Client: The target is a DUF2931 family protein from Flavobacteriales.
Target sequence: MKPRIPFRIGYQYDNWEFSLITLPDRIPENDLYISYLWVGSEVKKFLGFIPHRTELIFYWDRLEAVILEFDNKSEYYYNRMNKALSERFPEFTSETLPDSTVIFKFTSEKVTYWNIYYVPSREIKLMYFANRFVYVNRIFE
Starting antibody Fv, heavy (H:) then light (L:) chain: VH: EVQLQQSGPELEKPGASVKISCMASGYTFTWAFMNWVKQSNGKSLEWIGNILTVNGFTRYNQKFKDKATLTVDKSSSTAYMQLKSLTSEDSAVYYCARVEIDDEHEDYLLYWGQGTSVTVSS VL: DIVMTQSPATLSVTPGDRVSLSCRASQSIDRNLHWYQQKSHESPRLLIKYASQSGIPSRFSGSGSGSDFTLSINSVEPEDVGVYYCQNLSAFLSTFGSGTKLEIK

Structure prediction before any mutation:
């Protein structure tokens, strides 16, 4: 049985509308982007991993980006996630930023996945977004 | 069964370099941290650093950042540690060790190599 | 930057004794503390993980959290001779204590 990716990029808001709470704007350049917090009772696992916080970003009614957050995780937990991603998306790059932040980037035909580990805080941010999404800097930091 | 086989003993002169190997078998080599540990006088253990085997990313104990260089060769499932500018203080037993990834509590050294003795004589 | 302090440095005991080995971290490490046993001419071996999770054999047990940790042996056997190390392994860094040598009189 293949582990699943929840919240498919390109799907409509109506799929989740009763389980979303509006968040402050992330993208002041375009007010058609709206951010929501997932508050549904159903556990949405990403490749078997359970985030503590899930944010959905829509353009009009269409899902454009997802932000999954995982608190207090070891780098070994982070590498389990990266291994799972690499089995699904074997083409990837990795880098370490000057502040010791680690990033693994996986790309499919339509969706890009950034798995980010913040070393001092032991936090993981897994972002995935439509390849055409141009506001990655607004969700990265 | 996980096995870490290290290269044999080294006898060197001050100022030389040495490269120790650690060949892994019985598990997938990539997506693991290979750790290196120094043991002096059969007593104190000092963590030197680790390397992520998929991409060669390294972390070093600050004490060893100018002494040791960690590398991997994925095609042979082998990790390496090079020690440069040897002095008598580098005489020790050196271990490679792998941390278990699939354990919920994954922050410990689980599988150890047999050790490689390095002797620096003047 | 974490310093692990073990005490005593050497412990001489009689078989059957109950003993306790101390390990102190210079700052809180939660339960990220592991105990290793090293017998003469052998590699270290994991004994206790995460401060208190099951030792093998069962006469070994661990306790503590934060900065003060204890390894207990409820009845020492001659085969327990060796050096015992605590280790903090968190994030990307690892630090070992100086070790406690256990001897039989």
């Amino acid at each position: 049985m293949k582990p699943r990716i929840p919240f498919r990029i390109g799907y409509q808001y109506d799929n989740w509308e009763f389980s979303l709470i509006t968040l402050p704007d992330r993208i002041p350049e375009n007010d058609l982007y709206i951010s929501y917090l997932w508050v549904g009772s159903e556990v949405k696992k990403f490749l078997g991993f359970i985030p503590h916080r899930t944010e959905l970003i829509f353009y009009w009614d269409r899902l454009e980006a997802v932000i999954l957050e995982f608190d207090n995780k070891s780098e070994y937990y982070y590498n389990r996630m990266n291994k799972a991603l690499s089995e699904r998306f074997p083409e990837f790059t990795s880098e370490t930023l000057p502040d010791s932040t680690v990033i693994f980037k996986f790309t499919s035909e339509k969706v890009t996945y950034w798995n980010i580990y913040y070393v001092p805080s032991r936090e993981i941010k897994l972002m995935y977004f439509a390849n055409r999404f141009v506001y990655v800097n607004r969700i990265f930091e | 069964e996980v096995q870490l086989q290290q290269s044999g003993p080294e006898l060197e002169k001050p100022g030389a370099s040495v490269k120790i190997s650690c060949m892994a078998s019985g598990y997938t080599f990539t997506w693991a941290f290979m750790n290196w540990v120094k043991q002096s006088n059969g007593k104190s253990l000092e963590w030197i650093g680790n390397i992520l085997t998929v991409n060669g990313f390294t972390r070093y104990n600050q004490k060893f950042k100018d002494k040791a260089t960690l590398t991997v060769d994925k095609s042979s499932s082998t990790a390496y540690m090079q020690l440069k500018s040897l002095t008598s203080e580098d005489s020790a037993v050196y271990y490679c060790a792998r941390v278990e990834i699939d354990d919920e509590h994954e922050d410990y050294l689980l599988y150890w190599g047999q050790g490689t003795s390095v002797t620096v004589s003047s | 930057d974490i310093v692990m302090t073990q005490s005593p440095a050497t412990l001489s005991v009689t078989p059957g004794d109950r003993v306790s080995l101390s390990c102190r971290a210079s700052q809180s490490i939660d339960r990220n503390l592991h105990w290793y046993q090293q017998k003469s001419h052998e590699s270290p071996r994991l004994l206790i993980k995460y401060a208190s999770q099951s030792g093998i054999p069962s006469r070994f047990s661990g306790s503590g959290s934060g900065s003060d940790f204890t390894l207990s042996i409820n009845s020492v056997e001659p085969e327990d001779v060796g050096v015992y190390y605590c280790q903090n392994l968190s994030a990307f860094l690892s630090t070992f204590g100086s070790g406690t040598k256990l001897e039989i009189k």
All the structures and rankings discussed here are computed, not measured. The first candidate combines H:N50D in CDR-H2 with L:F92A in CDR-L3. How does it do against the starting design, our first parent?

Consultant: It ranks worse, so the parent stays. H:N50 only grazes the target's Y76, and D50 makes no steady contact. L:F92 packs on the target's V119, while A92 reaches nothing; H:F57 also loses its packing on S94. The likely reason is lost aromatic surface at L:92, though the pairing leaves H:N50D's share unknown.

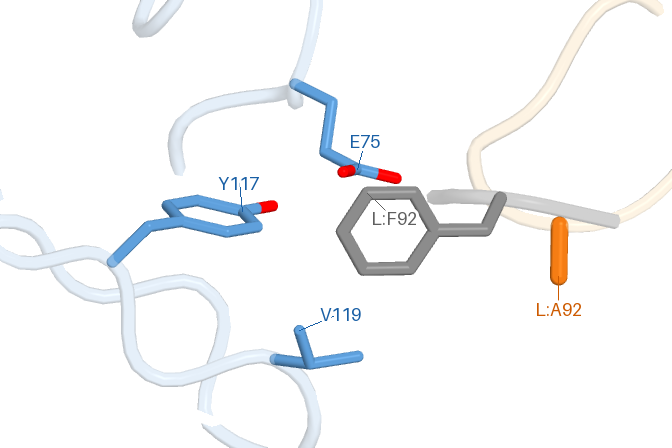
Close-up of L:F92A near the target's E75, Y117 and V119, with the old side chain gray, the new one orange and the target's residues blue. Dashes in these pictures mark polar contacts in a single prediction; some don't hold up in repeat predictions, and the text doesn't count them.

Client: Next, H:F33H in CDR-H1 and H:F57W in CDR-H2. In the parent, H:F33 packs on the target's E75 and Y76, and H:F57 on S94, E95 and V102. Do other aromatic rings serve there?

Consultant: The modelled interaction gets much weaker, and the parent is kept. Neither new residue has a contact that can be read with confidence. Histidine is smaller and more polar than phenylalanine, and tryptophan is larger, so either may fit poorly where phenylalanine sat. The candidate can't say which matters more.

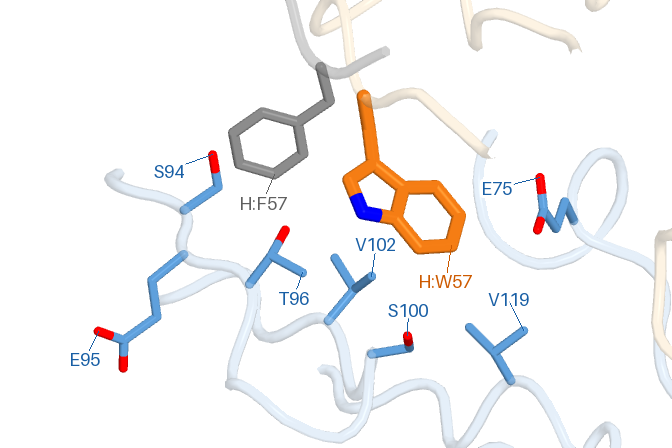
Close-up of H:F57W with the target's E75, S94, E95, T96, S100, V102 and V119.

Client: What about H:L52A in CDR-H2 with H:I101L in CDR-H3? H:L52 packs on the target's N79, and H:I101 lightly touches Y76 and R80.

Consultant: This one ranks far worse, and the parent remains. The predicted pose is too uncertain to assign contacts to either residue. Alanine removes most of leucine's greasy bulk, which may be the costly part, whereas isoleucine to leucine only changes the shape of a side chain of equal size. The pair alone can't settle it.

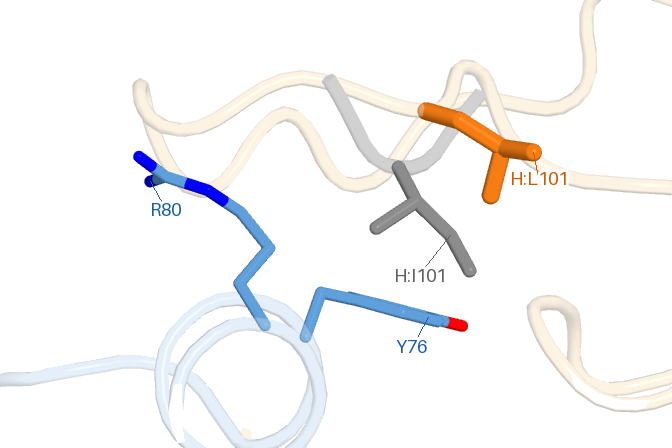
Close-up of H:I101L, laid onto the earlier design's pose, beside the target's Y76 and R80.

Client: The next candidate has H:I101L again, now with H:F29S in CDR-H1. H:F29 has no steady contact in the parent.

Consultant: The modelled interaction gets far stronger, and this candidate becomes the parent. H:L101 now packs on the target's Y76, N79 and R80, where isoleucine only brushed two of them. H:S29 lightly touches K83. Nearby, H:W31 gains an H-bond to S86 and H:N50 one to Y76. Leucine's shape probably suits this patch better, but H:F29S may contribute too. Since H:I101L is compatible with a gain here, H:L52A looks the likelier culprit in the previous candidate.

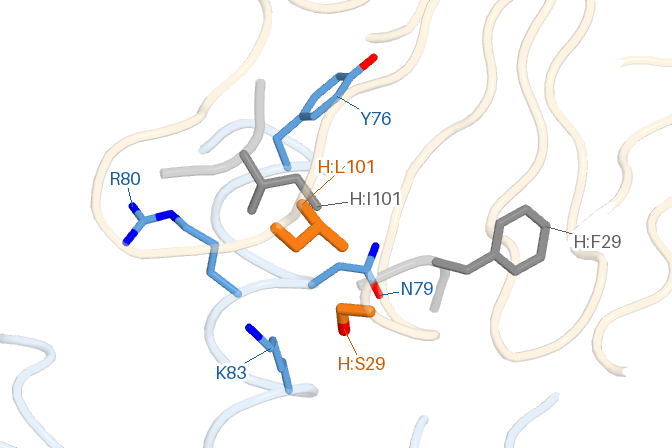
Close-up of H:I101L and H:F29S with the target's Y76, N79, R80 and K83.

Client: From that parent, two CDR-H3 mutations: H:D103E, where aspartate just touches the target's R80, and H:Y108W, where tyrosine has no steady contact. Does the extra reach help?

Consultant: Not in this pairing: it ranks worse, and the parent holds. H:E103 does pack on R80 and K83 and forms a salt bridge with K83, yet H:W108 only grazes Y76. The pose shifts, costing H:F33 its packing on Y76 and H:N50 its H-bond there. Those losses may outweigh the new charge pairing, but the contacts don't fully explain the result.

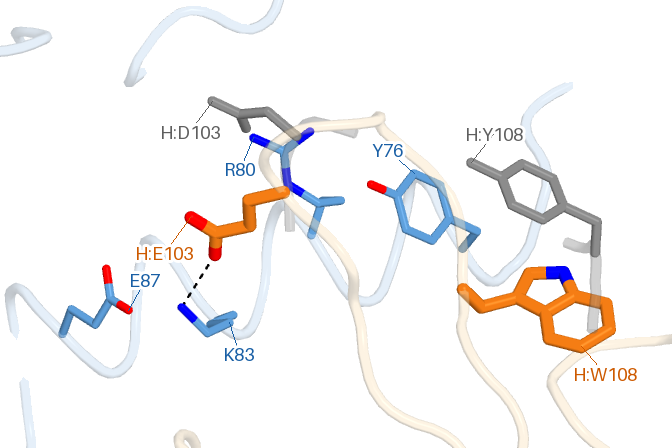
Close-up of H:D103E and H:Y108W with the target's Y76, R80, K83 and E87.

Client: Now four mutations: H:F33W in CDR-H1, H:V54P in CDR-H2, and H:D107Q and H:Y108W in CDR-H3. The parent's H:F33 packs on the target's Y76 and N79, H:V54 touches F92, and H:D107 packs on Y76.

Consultant: It ranks better and becomes the new parent. H:W108 now packs on E75, Y76 and N79. H:W33 H-bonds to N79, H:P54 packs on F92, and H:Q107 keeps only a light touch on Y76. The pose shifts again, and H:W31 trades its H-bond to S86 for one to N79. The broad aromatic surface of H:W108 is a plausible source of the gain, but the four changes aren't separated. The same mutation sat in the previous, weaker candidate, so its value seems to depend on its surroundings.

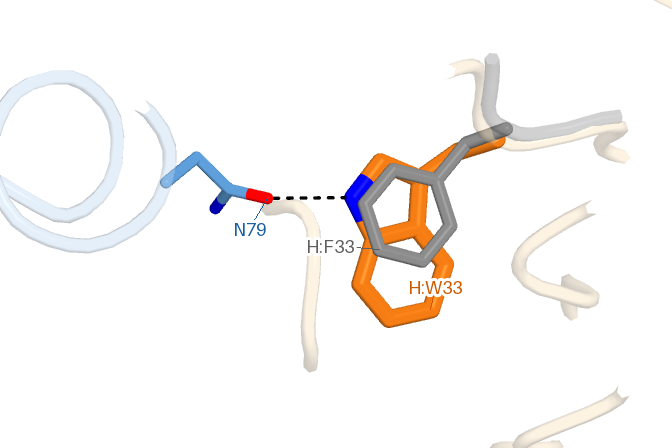
Close-up of H:F33W, with the old binder laid onto the new pose, beside the target's N79.

Client: What if CDR-H1 becomes more acidic, with H:S29D and H:W31D? H:S29 touches the target's K83. H:W31 H-bonds to N79 and packs on N82, K83, S86, F92 and F104.

Consultant: The modelled interaction gets much weaker, so the parent stays. Neither aspartate has a contact that can be trusted. A charge near K83 sounds attractive, but H:W31 also covers two target phenylalanines, and a small charged side chain can't replace that aromatic surface. That probably explains the drop, although H:S29D changes alongside it.

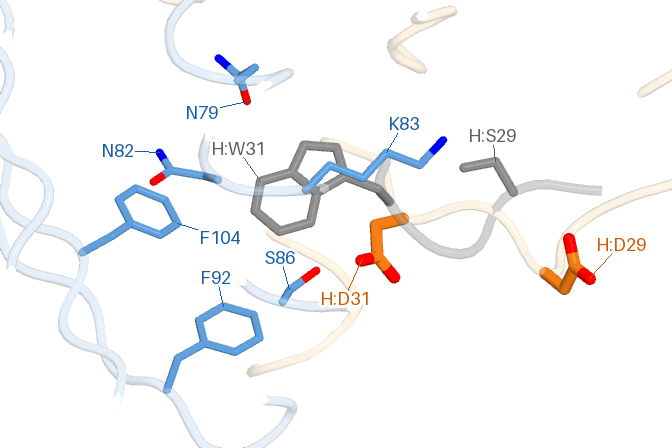
Close-up of H:W31D and H:S29D, laid onto the earlier design's pose, with the target's N79, N82, K83, S86, F92 and F104.

Client: In CDR-H2, H:L52F and H:F57L move the aromatic ring. H:L52 packs on the target's F104; H:F57 packs on S94, E95, V102 and F104.

Consultant: That ranks worse, and the parent is unchanged. H:F52 packs on F92 and F104, and H:L57 still covers S94, E95 and F104 while adding T96. However, H:P54 and H:N55 lose their packing on F92, and H:D103 loses its H-bond to Y76. The larger residue at 52 may displace its neighbours, so local gains don't carry the whole interface.

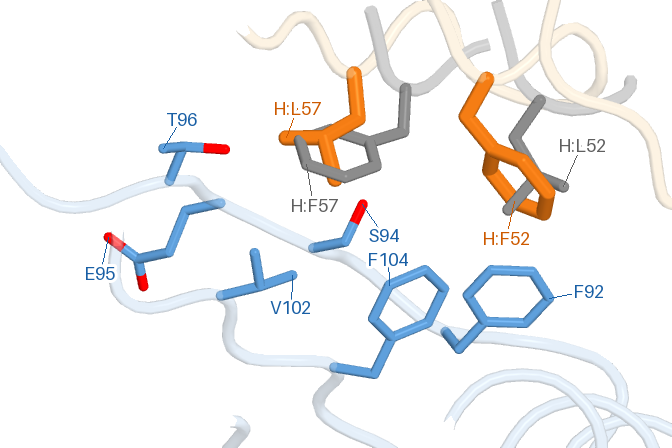
Close-up of H:F57L and H:L52F with the target's F92, S94, E95, T96, V102 and F104.

Client: Two light-chain mutations: L:S52T in CDR-L2, which has no steady contact, and L:A91V in CDR-L3, whose backbone H-bonds to the target's E75.

Consultant: The modelled interaction is about unchanged, and the parent is retained. L:T52 still reaches nothing. L:V91 keeps the backbone H-bond and adds packing on E75. A slightly larger greasy side chain beside a charged residue probably offers little.

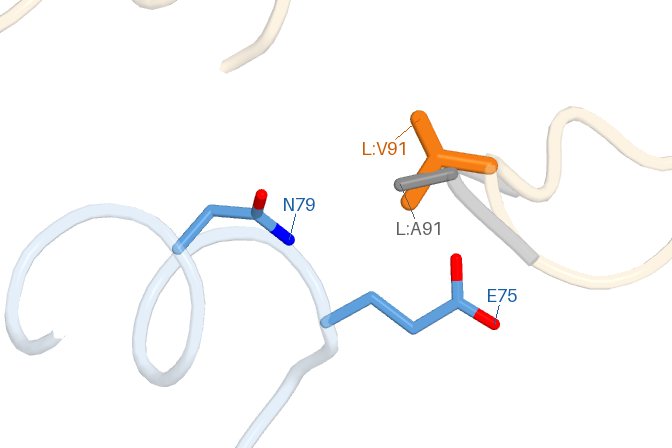
Close-up of L:A91V with the target's E75 and N79.

Client: Next come H:N55S in CDR-H2, H:D103W in CDR-H3, L:N32I in CDR-L1 and L:L89Y in CDR-L3. H:N55 packs on the target's F92 and H-bonds to S94; H:D103 H-bonds to Y76 and pairs with K83. L:N32 has no steady contact, and L:L89 touches E75.

Consultant: It ranks far worse, leaving the parent in place. None of the four has a reliable modelled contact. Tryptophan can't supply aspartate's negative charge opposite K83, which is a likely part of the loss. The other three mutations can't be judged separately.

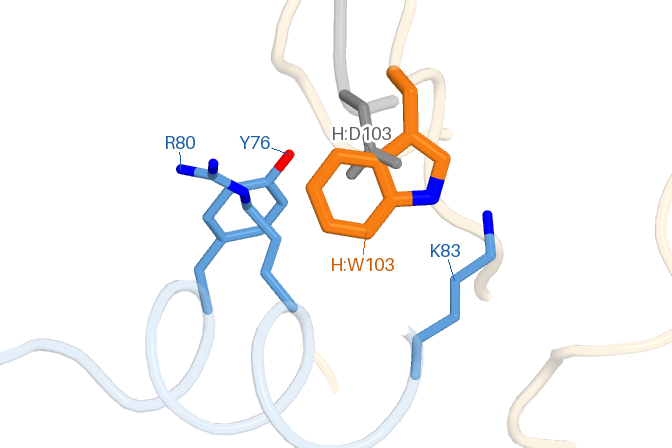
Close-up of H:D103W, laid onto the earlier design's pose, with the target's Y76, R80 and K83.

Client: Then H:F57Y in CDR-H2, with H:D102N, H:D103N and H:E106R in CDR-H3. The parent's H:D102 makes a backbone H-bond to the target's Y76, and H:E106 packs on Y76.

Consultant: The modelled interaction gets far weaker, and the parent stays. H:Y57 keeps phenylalanine's packing and adds an H-bond to T96, and H:N102 keeps its backbone bond. But H:N103 only grazes K83, losing the salt bridge and the H-bond to Y76, while H:R106 puts a positive charge close to R80. Less favourable charge pairing is the likeliest reason.

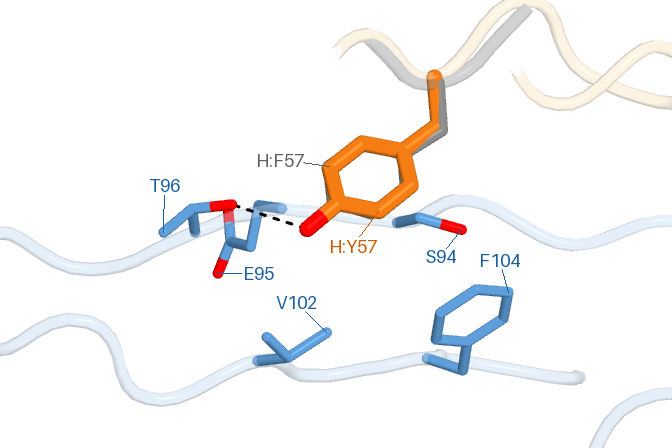
Close-up of H:F57Y with the target's S94, E95, T96, V102 and F104.

Client: How about smaller side chains at two contact sites, H:F57T in CDR-H2 and H:W108F in CDR-H3?

Consultant: The candidate ranks worse, so nothing is carried forward. H:T57 merely touches S94, giving up E95, V102 and F104. H:F108 still packs on E75 and Y76 but loses N79. H:D103 gains a salt bridge with R80, which evidently doesn't compensate. Lost aromatic area probably matters, in a share we can't divide between the two sites.

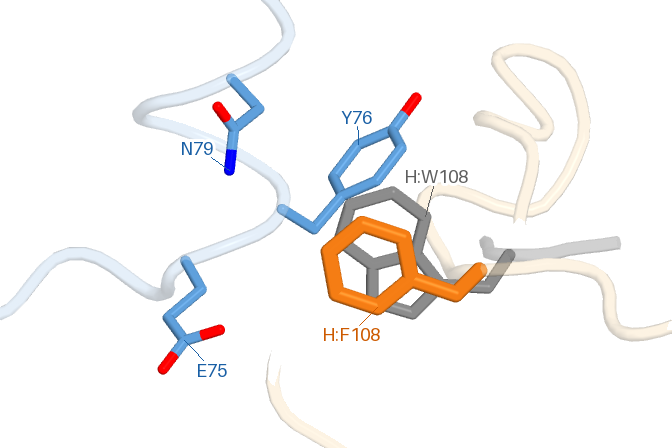
Close-up of H:W108F with the target's E75, Y76 and N79.

Client: Another group: H:S29L in CDR-H1, H:Q107E and H:W108Y in CDR-H3, and L:L89F in CDR-L3.

Consultant: It ranks far worse, and the parent holds. H:Y108 packs on Y76 and H-bonds to N79, but no longer packs on E75 or N79. H:E107 touches Y76 much as glutamine did, while H:L29 and L:F89 have no steady contact. Tyrosine's smaller ring may be part of the cause, but the contacts don't account for so large a drop.

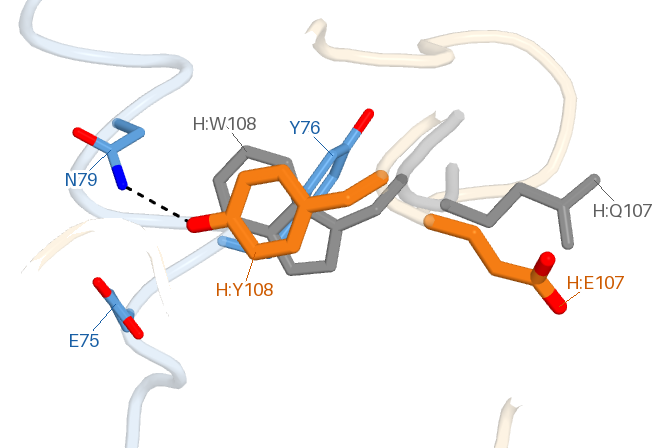
Close-up of H:W108Y and H:Q107E with the target's E75, Y76 and N79.

Client: Finally for these two sites, H:W108F with L:F92Y. The parent's L:F92 now packs on the target's E75, Y78, V102 and Y117.

Consultant: The modelled interaction gets much weaker, and the parent is kept. H:F108 has no steady contact this time, and L:Y92 packs only on V102 and V119. H:W31 and H:W33 lose their H-bonds to N79, and H:D103 its salt bridge with K83. Tyrosine's added polarity may suit this greasy spot poorly, but the two mutations can't be separated.

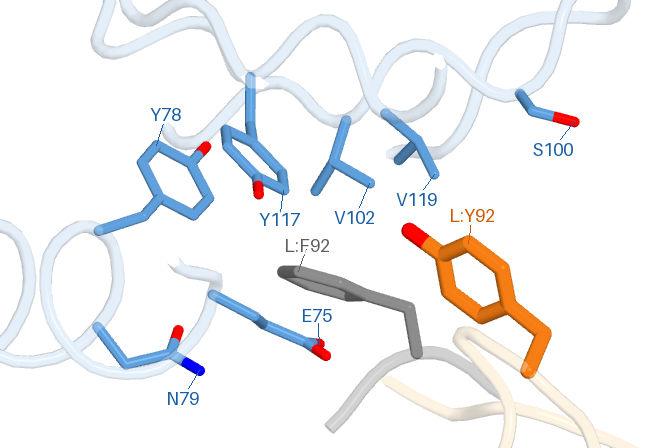
Close-up of L:F92Y with the target's E75, Y78, N79, S100, V102, Y117 and V119.

Client: Which design leads overall, and what does this target want from a binder?

Consultant: The leader is the candidate that brought in H:F33W, H:V54P, H:D107Q and H:Y108W on top of H:F29S and H:I101L. It ranks far better than the starting design.
Leading design, heavy then light chain: VH: EVQLQQSGPELEKPGASVKISCMASGYTSTWAWMNWVKQSNGKSLEWIGNILTPNGFTRYNQKFKDKATLTVDKSSSTAYMQLKSLTSEDSAVYYCARVELDDEHEQWLLYWGQGTSVTVSS VL: DIVMTQSPATLSVTPGDRVSLSCRASQSIDRNLHWYQQKSHESPRLLIKYASQSGIPSRFSGSGSGSDFTLSINSVEPEDVGVYYCQNLSAFLSTFGSGTKLEIK

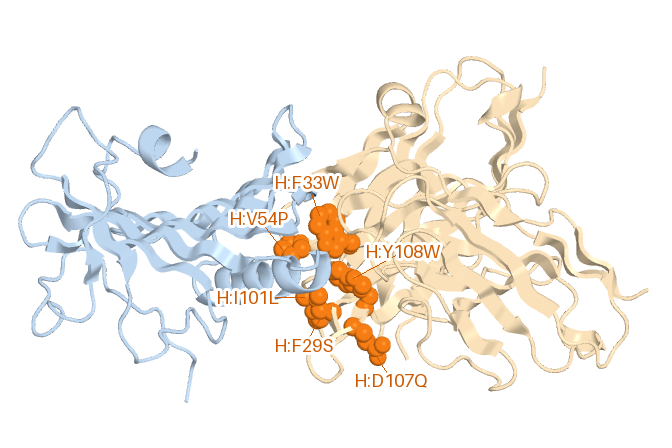
The whole final complex, with the target pale blue, the binder pale orange, and side chains that differ from the start shown as orange spheres.

Consultant: The predictions favor broad aromatic side chains in several places. H:W31 covers the target's F92 and F104, H:W108 covers E75, Y76 and N79, and H:F57 spans S94 to F104. On the light chain, L:F92 packs around V102 and Y117. Every replacement tried at H:57 or L:92 ranks worse, as do smaller rings at H:108, though always alongside other mutations.

Leucine suits H:101, against Y76, N79 and R80, and H:52 seems to want a mid-sized greasy residue: both alanine and phenylalanine appear in weaker candidates. Aspartate at H:103 suits the positive K83, and glutamate, asparagine and tryptophan there all come with worse rankings. H:N55, which bonds to S94, is best left alone, on thinner evidence.

What to avoid is stripping aromatic surface from H:31, or placing positive charge near R80. Single mutations at these positions would show which effects are real within the model; only experiments could show whether the design binds.